# Mutating a minibinder against a DUF924 protein

The target is a DUF924 domain-containing protein from Gammaproteobacteria.

Target sequence: MPLPDPHTLLDFWFGDSRTQAAAIPERMSFWFQPSSSDDAAVAERFADALALASGGHLTRWLANSDSRLALILTLDQAPRVIHRRRAEAFAHDGQALATALAGIKAGVDEQLGLAERAFFYMPLQHAEDPLVQRLSVARYQALVEAFPDHADIARSFLGHAREHAEIIERFGRYPHRNEVLERESTNEERAFLESGPRYGQ

Starting binder sequence: MKKIKEYKGLDKLSKEEILKVFDNVLDQYLEDIFDKEIAKAAKRLFKKSFDEDLIKFIIDFLKEIIEEEKKK

A model of the two together, with the target as the first chain:
Amino acid sequence: MPLPDPHTLLDFWFGDSRTQAAAIPERMSFWFQPSSSDDAAVAERFADALALASGGHLTRWLANSDSRLALILTLDQAPRVIHRRRAEAFAHDGQALATALAGIKAGVDEQLGLAERAFFYMPLQHAEDPLVQRLSVARYQALVEAFPDHADIARSFLGHAREHAEIIERFGRYPHRNEVLERESTNEERAFLESGPRYGQ
Amino acid sequence: MKKIKEYKGLDKLSKEEILKVFDNVLDQYLEDIFDKEIAKAAKRLFKKSFDEDLIKFIIDFLKEIIEEEKKK
């Protein structure tokens, strides 16, 4: 059986936005407002990679910036699509976070384009910890500074990171995960859930 | 305390020994570039999310960190 190719996964996930920042606005709906056919395509393309990564068989992808990003997408993004509205969506967040932090320490993220870096940092944004959220916001702020010709696009990603950080500052966790994680919501969290974002979960 | 770049022979260690190495390496690695409290938080999240049955991933992840530190 052929092993998944990290570059094929990157080309699929990013399309033209991988190398052309101007293509990012057109790709936003695929990432953040996917159709059911978008979800089915992601599930089909990432299924083998997720199974291998879950078993610890894709550590070779740590070696390069592109392959490390593909591993991050496989561990952070694919489970959220494949296991939507289930606890399994979050099962690999620790591995994704470790992979991203090690890459940031090694400067691997600095070799990537705007959209690629935005997804490189998503595991930090997904962490239910106010201190890690401060690091998340700092990385997205650095994204704005790194791409001045596309600062409006980078500021959109920063805005989402700040919204996530505010939720974690307020509650210490994401209330929208409470049901699937079998966590009892507080009264404040229940009020928030009636009007607040769920981020596809 | 053993420095990150001094670890070797990870494939010969027991599961329990690997988990201890992982804990120590994470402390040093995360505290190298993050403040003490952020490093503690990140370590807690790593341990909460890591399945101990993923020992091969942990070994290979540690090897990559060790090799990075040897290049400095």

All structures and binding effects here are model predictions, and experiments might show something different.

## 1. Phe57Val and Glu69Trp

How does the binder fare with Phe57Val and Glu69Trp, both in helix 3?

This candidate ranks lower than the starting design, which remains the parent. In the parent, Phe57 lies against target Thr59 and Gln95, and Glu69 forms a salt bridge with target Lys105. Valine offers less surface and tryptophan has no charge, so either could contribute, but the candidate cannot be placed reliably on the target.

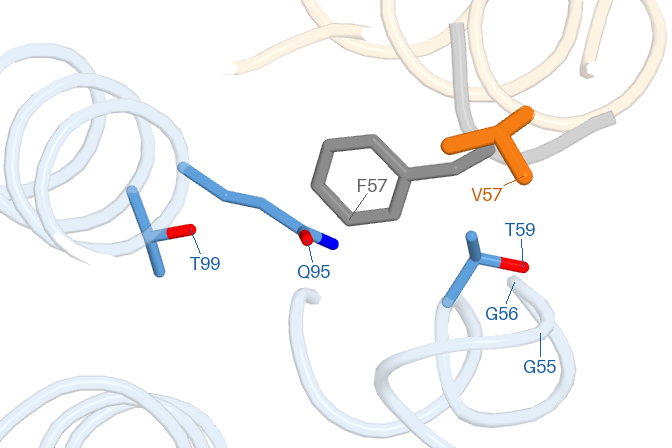
Phe57Val, with the old side chain gray, the new one orange, and target residues including Thr59 and Gln95 blue. Throughout, dashed lines are the polar contacts of just the one model drawn; some don't hold up in repeat predictions, and the text doesn't count them.

## 2. Arg44Asn, Phe61His and Glu64Met

What follows from Arg44Asn in helix 2, with Phe61His and Glu64Met in helix 3?

The combination is predicted to impair binding and is dropped. The parent's Arg44 pairs with target Asp129, its Phe61 covers target Ala98 and Ala102, and its Glu64 touches target Leu62. The new binding geometry is uncertain, though losing a salt bridge and putting a polar ring on a nonpolar patch are both plausible costs.

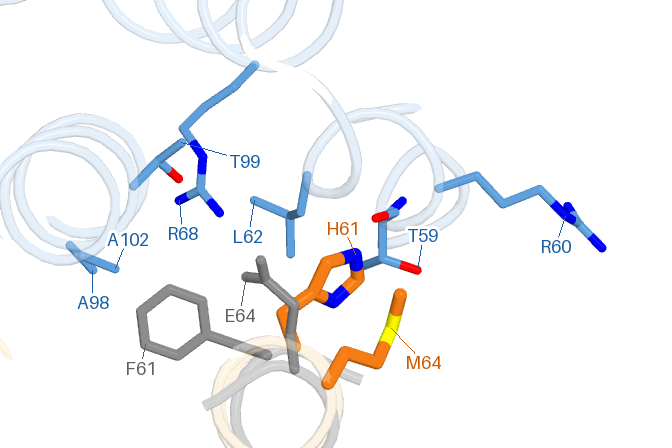
Phe61His and Glu64Met, overlaid on the parent's pose, near target Leu62, Ala98 and Ala102.

## 3. Glu64Tyr

What does Glu64Tyr do alone in helix 3?

The ranking is essentially unchanged, and the parent stays. Tyrosine keeps the contact with target Leu62 and adds a hydrogen bond to target Arg68, while binder Asp35 gains a salt bridge to target Arg134. A ring appears to fit here, but the extra contacts bring no clear advantage.

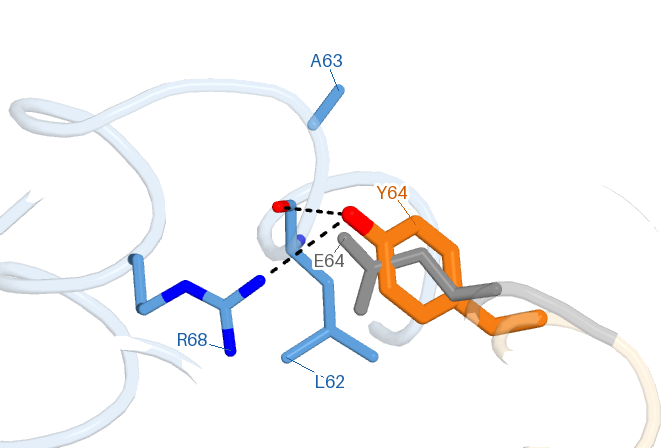
Glu64Tyr beside target Leu62, Ala63 and Arg68.

## 4. Phe46Met

How does Phe46Met, in helix 2, compare with the parent?

The modelled interface improves greatly, and this candidate becomes the parent. Both side chains rest against target Leu97, Ala98 and Leu101, so the contacts alone do not explain the difference. Flexible methionine may fit this hydrophobic patch more easily than a rigid ring.

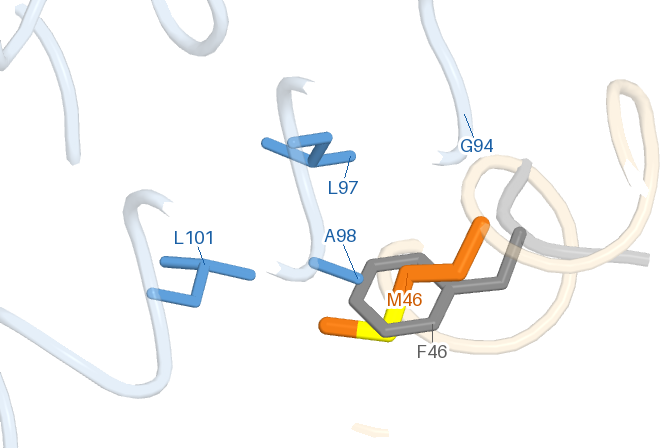
Phe46Met beside target Leu97, Ala98 and Leu101.

## 5. Glu69Arg

What happens when Glu69Arg reverses a charge late in helix 3?

The result is a large predicted loss, so glutamate stays. Glu69 only grazes target Lys105 in this parent, and the candidate has no dependable placement. Repulsion between arginine and that lysine is a possible cause.

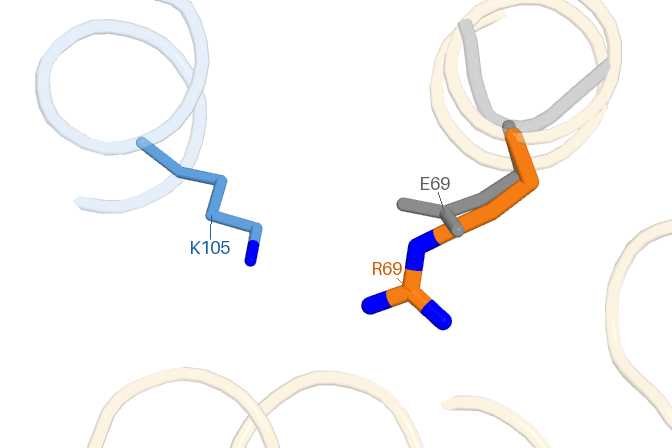
Glu69Arg with target Lys105.

## 6. Ala42Gly and Lys56Arg

Where does a candidate with Ala42Gly in helix 2 and Lys56Arg in helix 3 rank?

It ranks far lower and is discarded. The parent's Ala42 lightly brushes target Leu97, Leu101 and Val132, and its Lys56 just reaches target Gly56, His57 and Thr59. Such faint contacts explain little, and the new pose is unreliable. Glycine may destabilize helix 2, but neither mutation is tested alone.

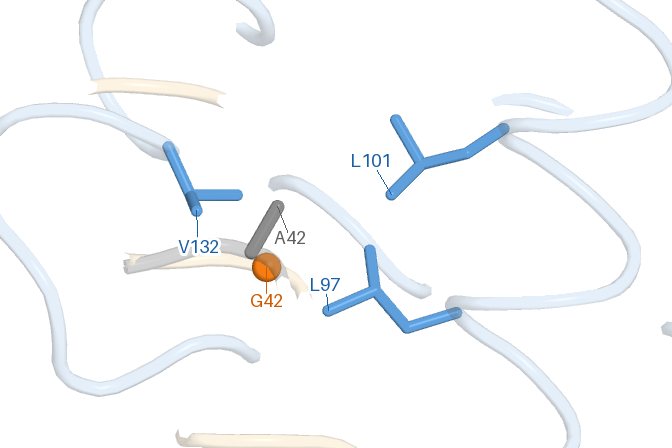
Ala42Gly near target Leu97, Leu101 and Val132.

## 7. Ile33Tyr and Glu64Phe

What is the effect of Ile33Tyr in helix 1 with Glu64Phe in helix 3?

The pair is predicted to improve binding greatly, and both mutations carry forward. Tyr33 lies against target Lys105, as isoleucine does. Phe64 keeps the contact with target Leu62 and reaches target Arg68, while binder Lys56 now presses against target His57. Rings can suit the long hydrocarbon stems of lysine and arginine, though the credit cannot be divided between these mutations.

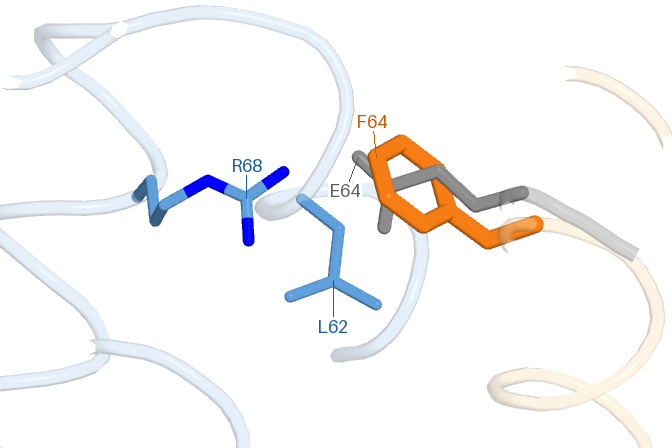
Glu64Phe beside target Leu62 and Arg68.

## 8. Tyr29Pro and Leu54His

How does the binder respond to Tyr29Pro in helix 1 and Leu54His in helix 3?

The modelled interface deteriorates sharply, and the parent stands. Its Tyr29 contacts target Ala102 and Lys105, with a backbone hydrogen bond to the lysine, and its Leu54 meets target Gln95. The candidate's contacts cannot be assigned with confidence. Proline may distort the helix, and histidine may be a poor substitute for nonpolar leucine.

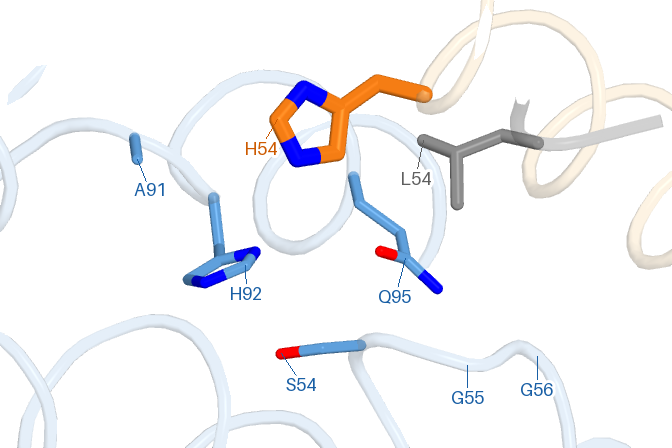
Leu54His near target Ser54, Ala91 and Gln95.

## 9. Phe50Tyr

What comes of adding a hydroxyl through Phe50Tyr, in the loop after helix 2?

The candidate ranks lower, so phenylalanine is kept. Phe50 sits against target Gly94 and Gln95, whereas tyrosine makes no lasting contact. Packing also disappears between binder Ser49 and target Gly94, and between binder Phe57 and target Gly56. The hydroxyl may be hard to accommodate without moving the loop.

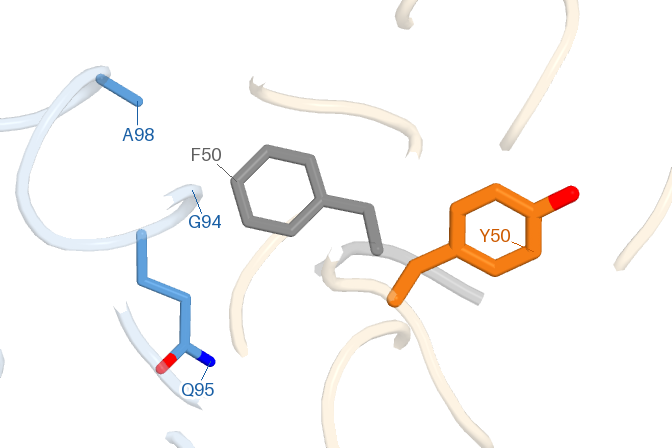
Phe50Tyr near target Gly94, Gln95 and Ala98.

## 10. Lys40Glu, Ser49Asn and Asp60Asn

What do Lys40Glu in helix 2, Ser49Asn in the following loop and Asp60Asn in helix 3 do together?

They give a predicted gain, making this the new parent. Position 40 has no stable target contact before or after. Ser49 hydrogen-bonds to the target backbone at Ala91 and Gly94, whereas Asn49 simply rests against Ala91. Asn60 still touches target Thr59, but its hydrogen bond goes to the backbone of target Gly56 instead of Thr59.

Elsewhere, binder Tyr33, Glu37 and Ile38 gain contacts with target Ile104, Leu131 and Leu101, respectively. Binder Ala41, Leu45 and Met46 lose theirs with target Leu131, Val132 and Leu97. The benefit may come from this broader repacking, and no single mutation can claim it.

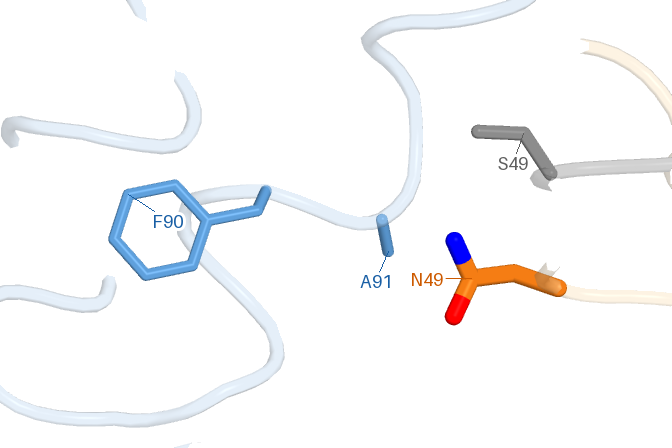
Ser49Asn near target Phe90 and Ala91, with the old binder overlaid on the new pose.

## 11. Leu45Tyr and Leu54Ala

How do Leu45Tyr in helix 2 and Leu54Ala in helix 3 affect the design?

They are predicted to impair binding severely and are not kept. Leu45 touches target Leu97, and tyrosine extends that reach to target Ala127, Glu128 and Asp129. Alanine, however, nearly loses Leu54's contact with target Gln95. The binder shifts, gaining contacts at its N-terminus while its Ile38 leaves target Leu101 and Val132. Shortening Leu54 may remove a support for the pose.

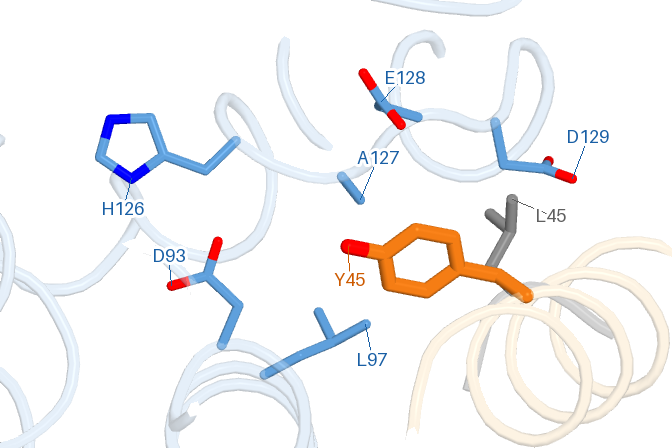
Leu45Tyr near target Leu97, Ala127, Glu128 and Asp129, with the old binder overlaid on the new pose.

## 12. Leu45Tyr

What does Leu45Tyr do by itself?

It ranks about level with the parent, which is retained. Tyrosine preserves the contact with target Leu97, reaches target Ala127 and Glu128, and hydrogen-bonds to the latter's backbone. This tolerance suggests that the previous loss comes from Leu54Ala, alone or in combination with the tyrosine.

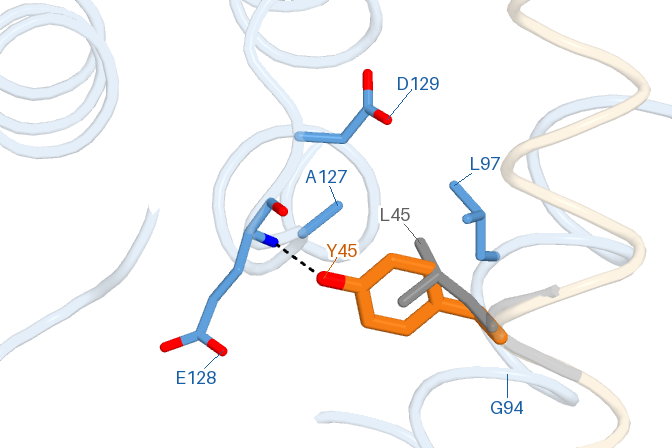
Leu45Tyr beside target Leu97, Ala127 and Glu128.

## 13. Leu45Tyr, Leu54Ala and Ile59Thr

What if Ile59Thr, in helix 3, accompanies Leu45Tyr and Leu54Ala?

The modelled interface deteriorates relative to the parent, which stays. Tyr45 touches target Ala127 as well as Leu97, Ala54 only skims target Ser54 and Gln95, and position 59 has no persistent target contact in either form. Binder Lys48 loses its salt bridge to target Glu128, but also its proximity to the like-charged target Arg183. Reduced packing at binder position 54 is again a plausible cost.

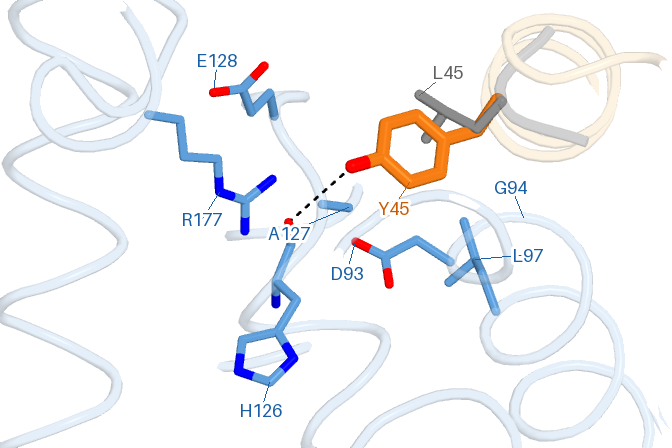
Leu45Tyr near target Leu97, His126 and Ala127.

## 14. Lys3Ser, Leu45Tyr and Ile59Thr

How does Lys3Ser, in the N-terminal loop, fare with Leu45Tyr and Ile59Thr?

A predicted loss leaves the parent in place. Tyr45 makes the same contacts as when introduced alone, and positions 3 and 59 never steadily engage the target. Binder Lys48 again parts from target Glu128 and Arg183. The effect may be indirect, perhaps through threonine weakening the binder's own packing.

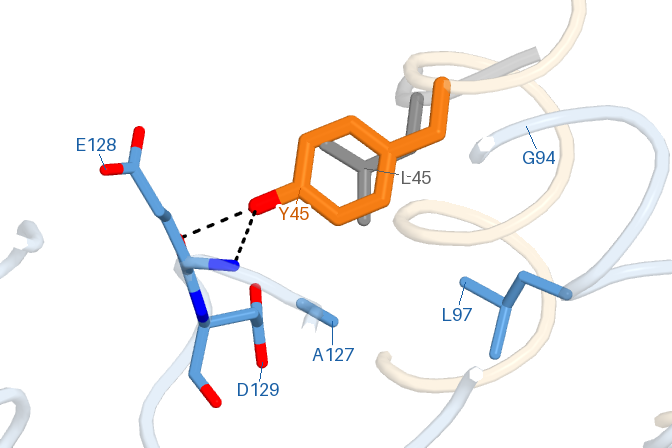
Leu45Tyr with target Leu97, Ala127 and Glu128.

## 15. Tyr29Phe, Ala41Arg and Lys56Glu

What results from Tyr29Phe, Ala41Arg and Lys56Glu, in helices 1, 2 and 3 respectively?

The candidate ranks far lower and is set aside. Phe29 still contacts target Ala102 and Lys105 but lacks the backbone hydrogen bond. Arg41 adds a salt bridge to alanine's contact with target Asp129 and reaches target Leu131. Glu56 hydrogen-bonds to target His57, whereas lysine only brushes target Gly55 and Gly56.

Despite these and other new contacts, binder Leu30 and Ile38 both leave target Leu101, and Ile38 also leaves target Val132. That lost hydrophobic packing may outweigh the added polar bonds.

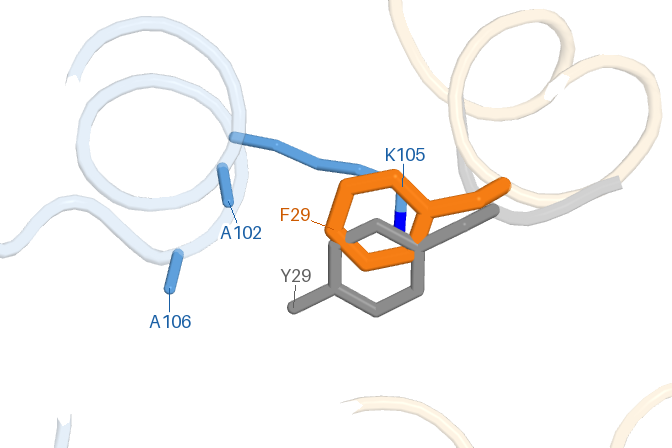
Tyr29Phe beside target Ala102, Lys105 and Ala106.

## 16. Leu30Gln

What does Leu30Gln change in helix 1?

It is predicted to impair binding greatly, so leucine remains. Leu30 nestles against target Leu101, while the glutamine candidate has no trustworthy pose. A polar amide is probably a poor partner for that hydrophobic surface.

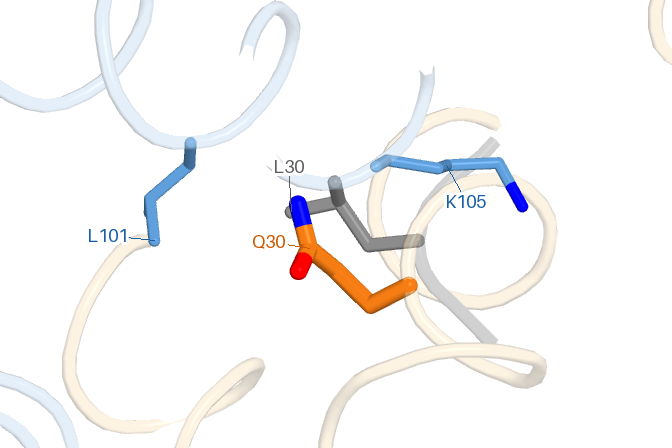
Leu30Gln near target Leu101 and Lys105.

## 17. Phe34Leu, Phe57Tyr and Phe64Lys

How does Phe34Leu, in the loop after helix 1, combine with Phe57Tyr and Phe64Lys in helix 3?

The predicted loss is large, and none carries forward. In the parent, Phe34 contacts target Leu101, Ile104 and Leu135; Phe57 contacts target Gly56, Leu75 and Gln95; and Phe64 contacts target Leu62 and Ala63. Each mutation shrinks a nonpolar side chain or adds polarity, so any could contribute, but the candidate's placement is too uncertain to show how.

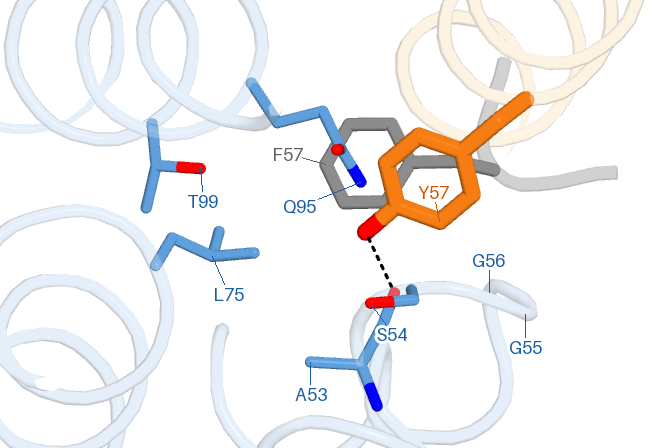
Phe57Tyr near target Gly56, Leu75 and Gln95.

## What the predictions favor

Candidate 10 is the best design overall and ranks far higher than the start. It carries Ile33Tyr, Lys40Glu, Phe46Met, Ser49Asn, Asp60Asn and Glu64Phe.

Final binder sequence: MKKIKEYKGLDKLSKEEILKVFDNVLDQYLEDYFDKEIAEAAKRLMKKNFDEDLIKFIINFLKFIIEEEKKK

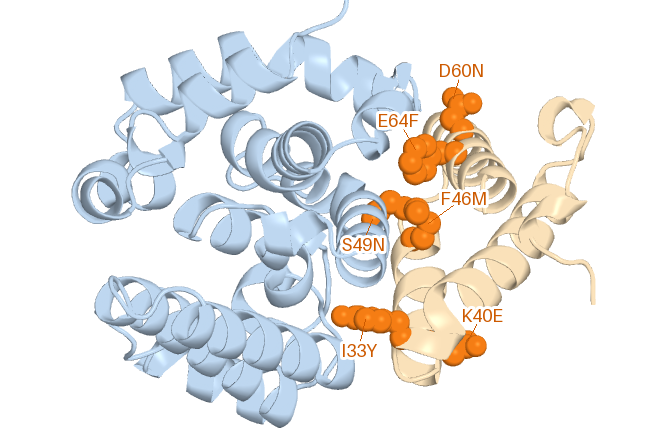
The final complex, with the target pale blue, the binder pale orange and the side chains that differ from the start as orange spheres.

The predictions favor hydrophobic cover for target Leu101 and its neighbors, supplied by binder Leu30, Phe34 and Ile38, with binder Tyr29 and Tyr33 against target Lys105. Methionine at binder position 46 is the clearest single gain, and it ends up against target Gly94 and Gln95. Nearby, the binder does best with phenylalanine at 50 and, judging from combined mutations, leucine at 54. Its position 45 accepts leucine or tyrosine.

Along helix 3, the favored design uses Phe57, Phe61 and Phe64 to cover target Leu75, Ala98 and Leu62. Binder Arg44 and Lys48 pair with target Asp129 and Glu128, and binder Asn60 bonds to the target backbone, though the separate value of these contacts is untested.

The predictions argue against glutamine at binder position 30, tyrosine at 50 and arginine at 69, and less directly against shortening Leu54 or putting proline or glycine into the helices. Above all, they favor preserving hydrophobic fit over adding polar bonds at its expense.